# Editing a helical minibinder against L-dopachrome isomerase

Our target is L-dopachrome isomerase from Desulfobacterales, possibly a single domain: MPYLNIETNQKIKDETILSEVSAFMARLLNKPENYIMISITDQKTMMFAGKADPTALIQLKSIGLSTEQCKEIAPKMNTFFESLLSVSGDRIYIDMIDIDRQMFAWNGKTFG

Our starting binder has 81 residues: HNSASMSEEEQRDKANDLMGRHMDLMDRFFNDGEEISPEEARELLREAEEAMEQADPRYREIFRQQRESIEETLADIEAAQ

This is the structural model for those sequences.
């Protein structure tokens, strides 16, 4: 049950970006797209390395996310979001969290 | 009053169960590299189809989407045979 949150100081021009991100993450994680949630907060006041230049924080939360999977997907995510958001790859943080299914719920019920 | 044979709580429980089991199956197949019998996916598919036919309109759409997603997983598993 992946949830991807994107925070950037860049402006998102239209909602087609959400569809592009959703499809990309479904392929990347081998998860059904109908189980994926995407959220984007654009034009956020942000600073990285003491500069307000283009930057992004990408947060991925998923049940069953392994450290080996994180190592594999990090460079692919970095390349994709560098292009999509027009942010240099060295100004992107990617935070990946494995969710305990007993503490994650959908439709009013936990998965544990 | 409900043409489906499942209560509201039973439909919620089935939808959550199918979603969790489908995700576990995909992790085993795609991420863990486990050899998966297509029959495991076919069982999930039959359960989603049965649930869809017995559900009220809201849950019928949820089960339909689950069936569609499980069909894609089954196709991937069968292609690996």
């Amino acid at each position: 049950m992946p949830y991807l949150n994107i925070e950037t100081n860049q402006k998102i021009k239209d909602e087609t970006i959400l569809s592009e991100v959703s499809a990309f993450m479904a392929r990347l994680l081998n998860k059904p797209e109908n189980y994926i949630m995407i959220s984007i907060t654009d034009q956020k006041t942000m600073m990285f390395a003491g500069k307000a230049d283009p930057t992004a924080l990408i947060q991925l939360k998923s049940i069953g996310l392994s450290t080996e999977q994180c190592k594999e997907i990090a460079p692919k995510m970095n390349t994709f979001f560098e292009s999509l958001l027009s942010v240099s790859g060295d100004r992107i943080y990617i935070d990946m969290i494995d969710i305990d299914r007993q503490m994650f719920a959908w439709n009013g019920k936990t998965f544990g | 009053h409900n043409s489906a044979s499942m209560s509201e709580e039973e439909q919620r429980d089935k939808a959550n169960d199918l979603m969790g089991r489908h995700m576990d199956l995909m992790d085993r197949f795609f991420n863990d590299g486990e050899e998966i019998s297509p029959e495991e996916a076919r069982e999930l598919l039959r359960e989603a189809e049965e649930a869809m036919e017995q559900a009220d309109p809201r849950y019928r759409e949820i089960f339909r989407q689950q069936r569609e997603s499980i069909e894609e997983t089954l196709a991937d598993i069968e292609a690996a045979q």

The site lies largely on the target's loops. Trp106, Phe111, Tyr35 and Pro32 offer rings to pack against, while Arg101 and Lys109 offer positive charges. The binder meets them with its first and third helices.

Every structure here is computed, and every verdict on binding comes from those models, with nothing measured. We compare each design with the baseline, the best so far. Edited residues always belong to the binder, and the partners they touch to the target.

## Asparagine 16 to histidine, methionine 19 to isoleucine

We begin in the first helix. Asn16 hydrogen-bonds to the target backbone at Trp106 and Lys109, and Met19 touches Met1, Tyr35, Trp106 and Phe111.

The pair is predicted to boost binding and enters the baseline. His16 keeps the bonds and adds Phe111, while Ile19 gives up only Met1. Better aromatic packing may explain the gain, though we cannot divide the credit.

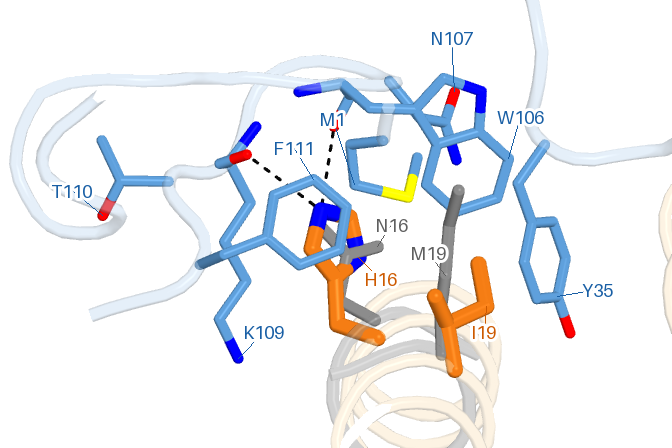
Asparagine 16 to histidine and methionine 19 to isoleucine, old in gray and new in orange, near target Tyr35, Trp106 and Phe111 in blue. Here and below, any dashes link polar atoms that lie close in one sampled model; the text follows the consensus of the predictions, so the two can differ.

## Methionine 26 to tryptophan, glutamine 65 to isoleucine

Met26 rests against target Lys31 and Pro32, while Gln65 grazes Asn34.

This design scores below the baseline. Ile65 settles against Asn34, but Trp26 trades the old partners for Asn30, perhaps because its ring cannot fit where methionine lay.

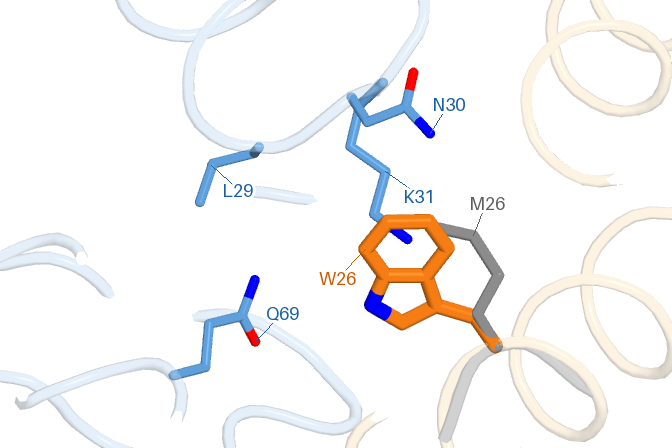
Methionine 26 to tryptophan near target Asn30 and Lys31, with the old binder overlaid on the new pose.

## Histidine 16 to leucine, isoleucine 19 to arginine

Recall that His16 bonds to the target backbone and Ile19 sits among aromatic rings.

Predicted affinity decreases. Leu16 still packs, but its side chain cannot hydrogen-bond, and Arg19 reaches Met1 while bringing charge into a greasy patch. Either could be costly.

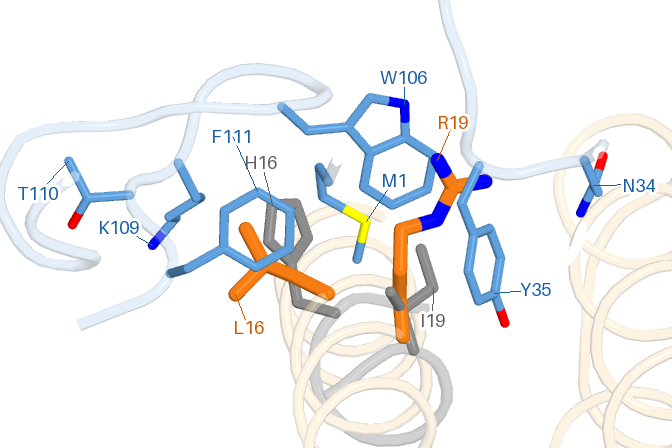
Histidine 16 to leucine and isoleucine 19 to arginine, near target Trp106 and Phe111.

## Serine 69 to asparagine

Over on the third helix, Ser69 touches target Pro32 and hydrogen-bonds to Asn34.

We get a predicted gain and carry it forward. Asn69 keeps those contacts and also packs against Asn34 and Tyr35. The larger amide probably fills space without sacrificing polar bonding.

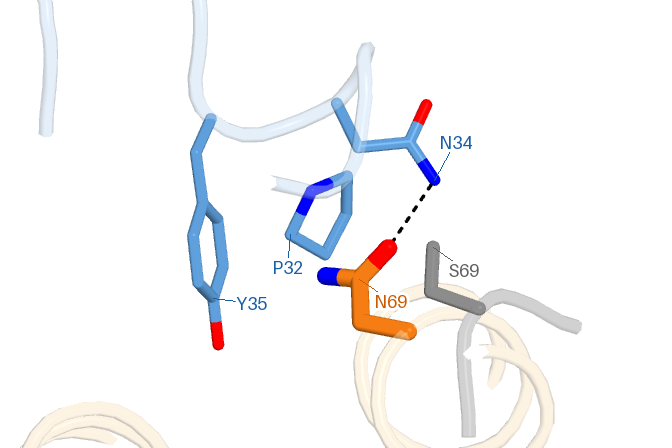
Serine 69 to asparagine beside target Pro32, Asn34 and Tyr35.

## Aspartate 24 to glutamate, glutamine 66 to methionine

Asp24 forms a salt bridge with target Arg101, and Gln66 hydrogen-bonds to Tyr35.

By the model, this design is less likely to bind. Glu24 preserves the bridge, but Met66 only brushes Tyr35, making the lost hydrogen bond a reasonable suspect.

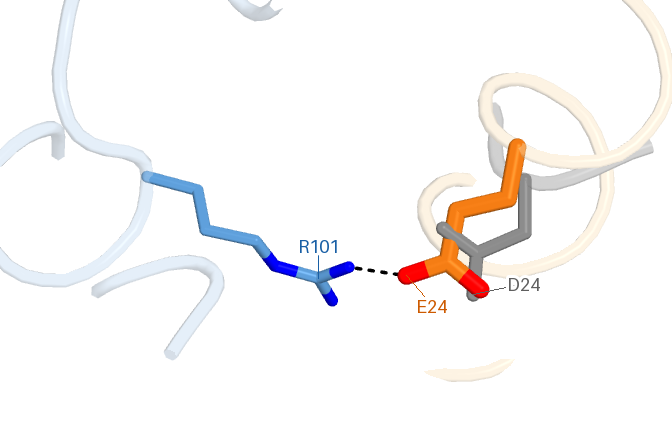
Aspartate 24 to glutamate beside target Arg101.

## Histidine 16 to isoleucine, asparagine 69 to glutamine

Both original residues make hydrogen bonds, His16 to the target backbone and Asn69 to Asn34.

The predicted loss is large. Both replacements retain some packing but lose those bonds, and binder His22 loses its bond to target Tyr35. Packing alone apparently cannot compensate.

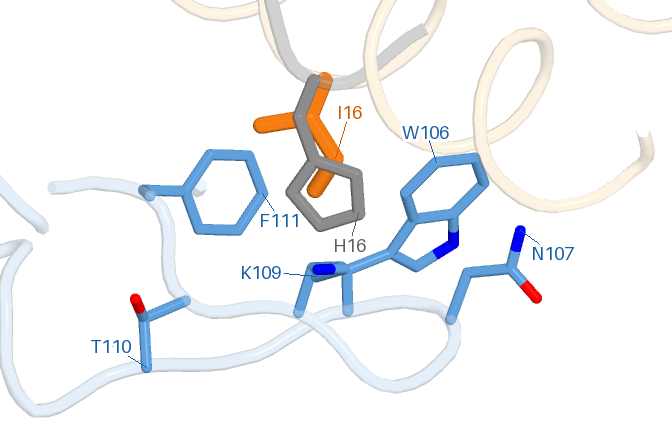
Histidine 16 to isoleucine near target Trp106, Lys109 and Phe111.

## Asparagine 69 to aspartate

Asn69 nestles against target Pro32, Asn34 and Tyr35. What happens with a similar shape carrying a negative charge?

The edit is predicted to diminish binding. Asp69 still bonds to Asn34 but packs only against Pro32. Its carboxylate may prefer water to this uncharged patch.

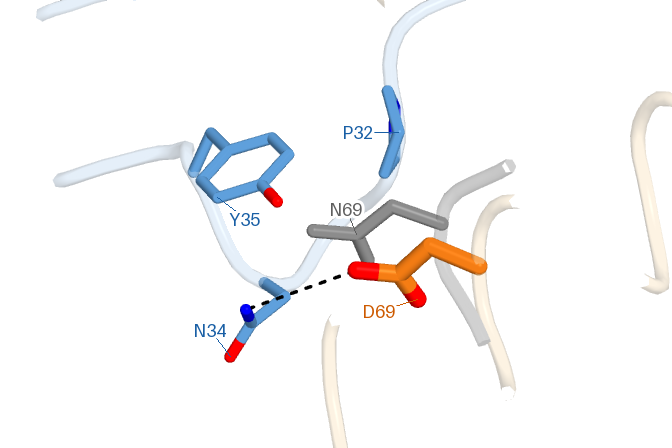
Asparagine 69 to aspartate beside target Pro32, Asn34 and Tyr35.

## Isoleucine 19 to glutamine, glutamate 72 to tyrosine

In this baseline, Ile19 lies against target Trp106 and Phe111, and Glu72 skims Pro32.

The design scores far below the baseline. Gln19 leaves Trp106 and picks up Met1 and Tyr35, while Tyr72 finds no lasting partner. A polar amide probably covers these rings poorly.

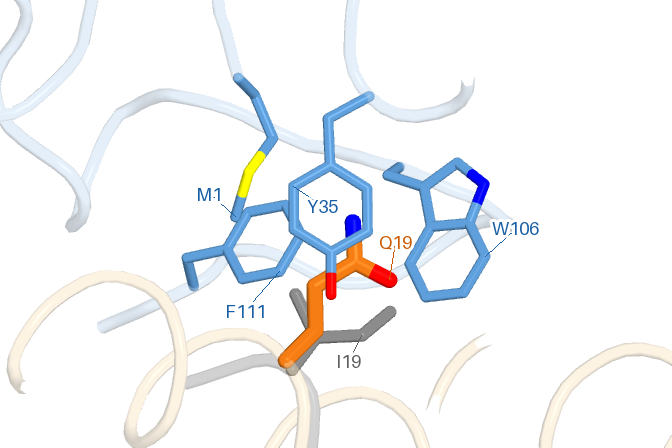
Isoleucine 19 to glutamine among target Met1, Tyr35, Trp106 and Phe111.

## Histidine 22 to tryptophan

His22 contacts target Pro32 and Tyr35, hydrogen-bonding to the tyrosine.

Predicted affinity decreases sharply. Trp22 keeps the packing without the bond, and binder Asn69 loses its bond to target Asn34. The bigger ring seems to disturb neighboring polar contacts.

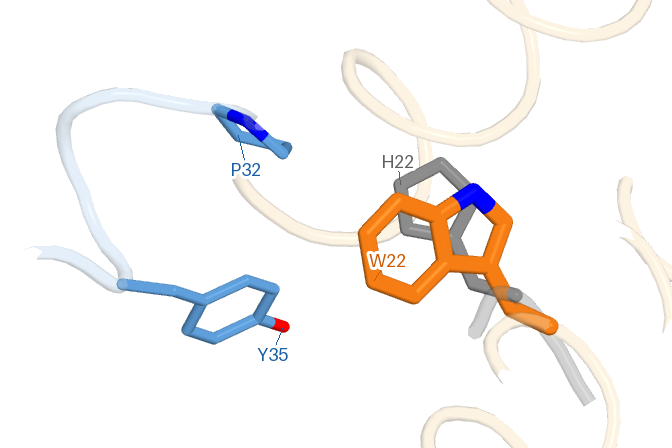
Histidine 22 to tryptophan beside target Pro32 and Tyr35.

## Aspartate 13 to glutamate, glutamine 65 to methionine

Asp13 makes a salt bridge with target Lys109, while Gln65 hardly reaches Asn34.

Here we see a large predicted loss. Met65 leans on Asn34, and Glu13 touches Lys109 without forming the bridge. The extra carbon may misplace the charge.

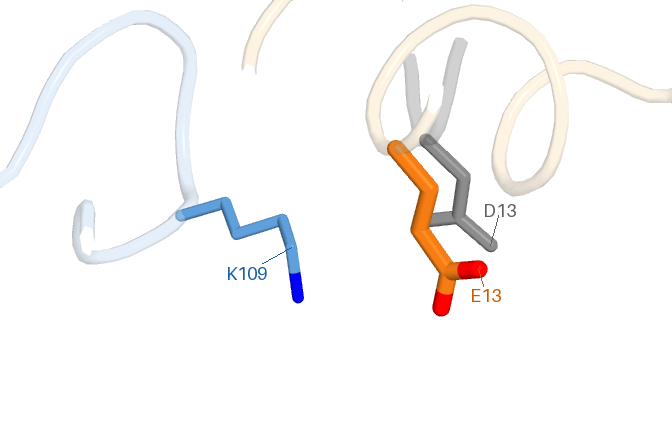
Aspartate 13 to glutamate beside target Lys109.

## Aspartate 13 to threonine, methionine 26 to serine

Again Asp13 starts paired with target Lys109, and Met26 now covers Pro32 and Tyr35.

The model makes binding less likely. Thr13 scarcely meets Lys109, and Ser26 bonds to the backbone of Asn30. That bond presumably cannot repay the lost charge pair and packing.

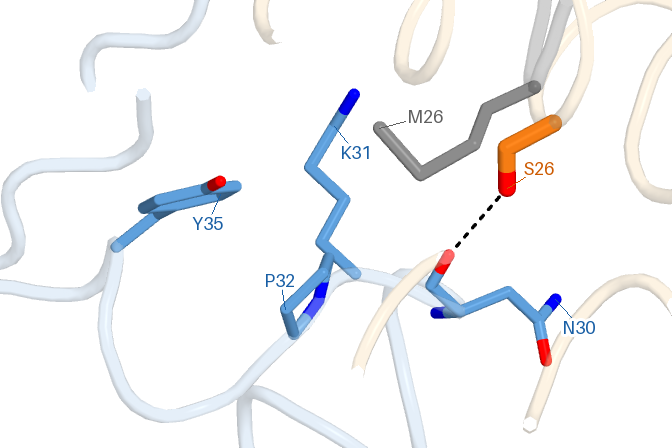
Methionine 26 to serine near target Asn30, Pro32 and Tyr35.

## Asparagine 69 to tryptophan

We return to Asn69, bonded to target Asn34 and touching Pro32 and Tyr35.

Tryptophan scores far below asparagine. It lies against Lys31 and Pro32, abandoning Asn34, and binder His22 loses its hold on target Tyr35. Crowding is a plausible cause.

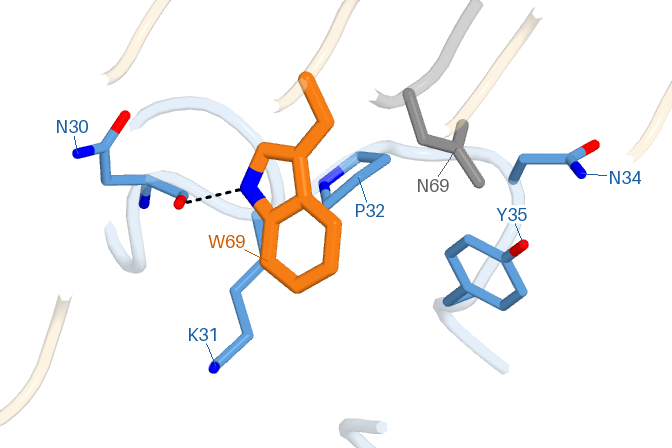
Asparagine 69 to tryptophan near target Lys31, Pro32 and Asn34.

## Methionine 26 to leucine, asparagine 31 to glutamine

Met26 contacts target Pro32 and Tyr35, while binder Asn31 just grazes target Gly64 and Gln69.

Predicted affinity increases, so both edits join the baseline. Binder Gln31 now rests against target Gln69, while Leu26 only brushes Asn30, Pro32 and Tyr35. Glutamine's longer reach may help, but neither edit is tested alone.

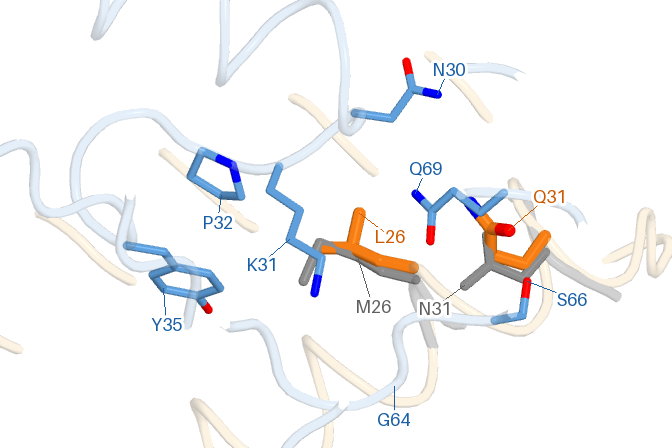
Methionine 26 to leucine and asparagine 31 to glutamine, near target Pro32 and Gln69.

## Isoleucine 19 to leucine

Ile19 touches target Tyr35, Trp106 and Phe111. This edit simply moves a branch along the side chain.

The result is a predicted loss. Leu19 keeps those partners and adds Met1, but binder Gln66 loses its bond to target Tyr35. Shape seems to matter alongside hydrophobicity.

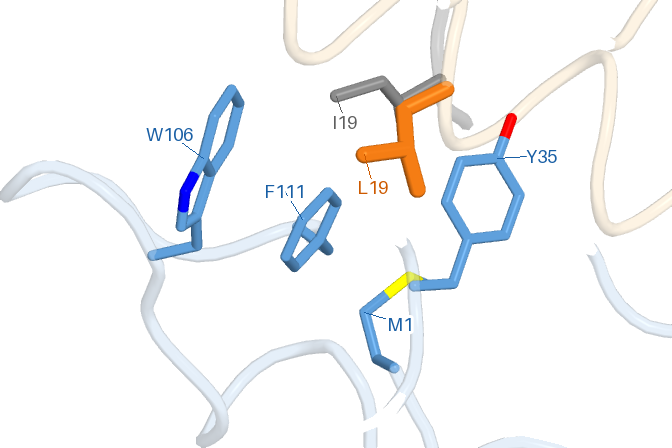
Isoleucine 19 to leucine among target Met1, Tyr35, Trp106 and Phe111.

## Arginine 12 to tyrosine, glutamine 65 to tryptophan

Arg12 lies along target Lys109, and Gln65 sits at the fringe of Asn34.

This design is much less likely to bind, by the model. Yet Tyr12 bonds to the backbone from Asn107 to Lys109, and Trp65 meets Asn34 and Tyr35. The contacts do not explain this outcome.

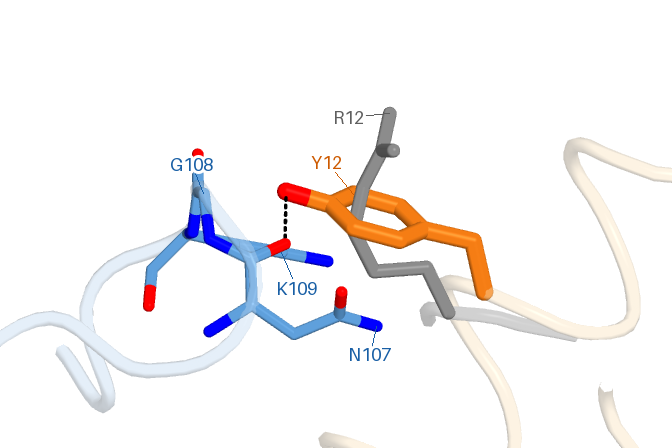
Arginine 12 to tyrosine beside target Asn107, Gly108 and Lys109.

## Leucine 26 to isoleucine, tyrosine 59 to tryptophan

Leu26 lightly touches target Asn30, Pro32 and Tyr35, and Tyr59 hydrogen-bonds to Asn107.

Together, the edits are predicted to diminish binding. Ile26 meets Lys31, while Trp59 only skims Asn107. Losing the tyrosine's bond may contribute.

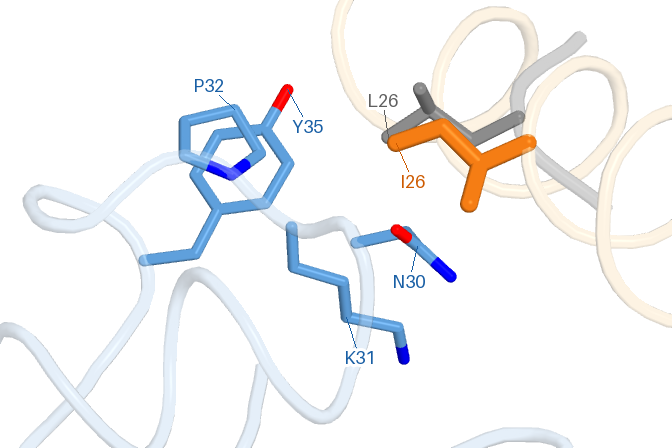
Leucine 26 to isoleucine near target Asn30, Lys31 and Pro32.

## Leucine 26 to tyrosine

Now Leu26, with its faint contacts around target Pro32, changes alone.

Predicted affinity falls steeply. Tyr26 bonds to Asn30 and packs from Asn30 to Pro32, but binder His22, Met23 and Gln31 lose packing against target Pro32, Ile63 and Gln69, respectively. The ring may gain its contacts at its neighbors' expense.

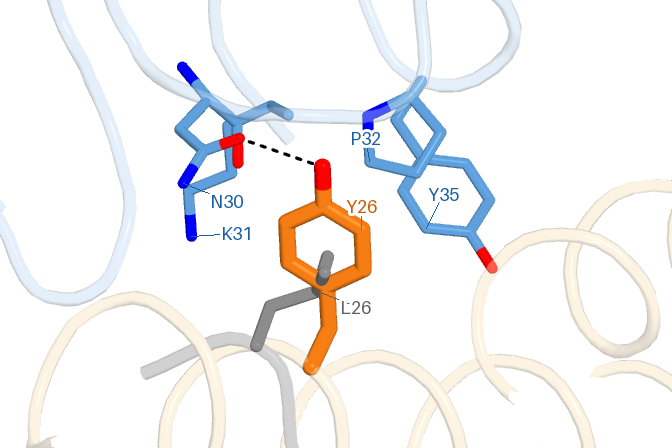
Leucine 26 to tyrosine near target Asn30, Lys31 and Pro32.

## What this target asks of a binder

Our best design carries His16, Ile19, Leu26, Gln31 and Asn69. It scores far above the start, with a confidently predicted interface.

Here is its sequence: HNSASMSEEEQRDKAHDLIGRHMDLLDRFFQDGEEISPEEARELLREAEEAMEQADPRYREIFRQQRENIEETLADIEAAQ

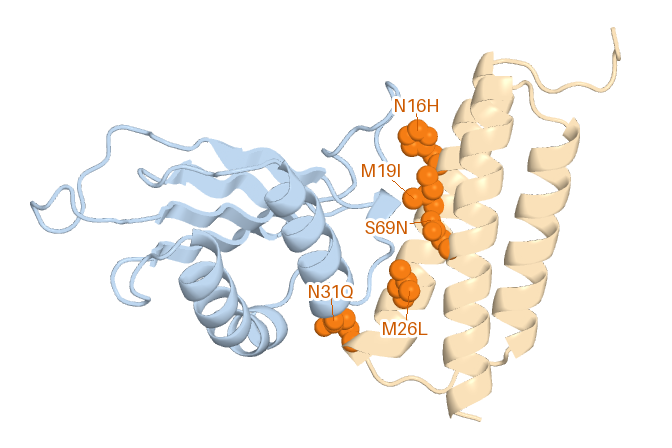
The final complex, with the target pale blue, the binder pale orange and the changed side chains as orange spheres.

The predictions favor a binder that combines packing with well-placed hydrogen bonds. Histidine at 16 grips the target backbone, and isoleucine at 19 covers target Trp106 and Phe111. Around target Asn34 and Tyr35, the preference is for moderately sized polar side chains: binder His22, Gln66 and Asn69.

Evidence from paired edits is less direct. It supports keeping binder Asp13 opposite target Lys109 and binder Tyr59 opposite target Asn107, with leucine at 26 and glutamine at 31. Binder Met23, never edited, adds hydrophobic packing, and Asp24 bridges to target Arg101.

The predictions discourage purely hydrophobic side chains at binder position 16, polar or charged ones at 19, negative charge at 69, and bulky aromatics at 22, 26 or 69. Above all, they favor preserving the hydrogen bonds around the target's aromatic patch.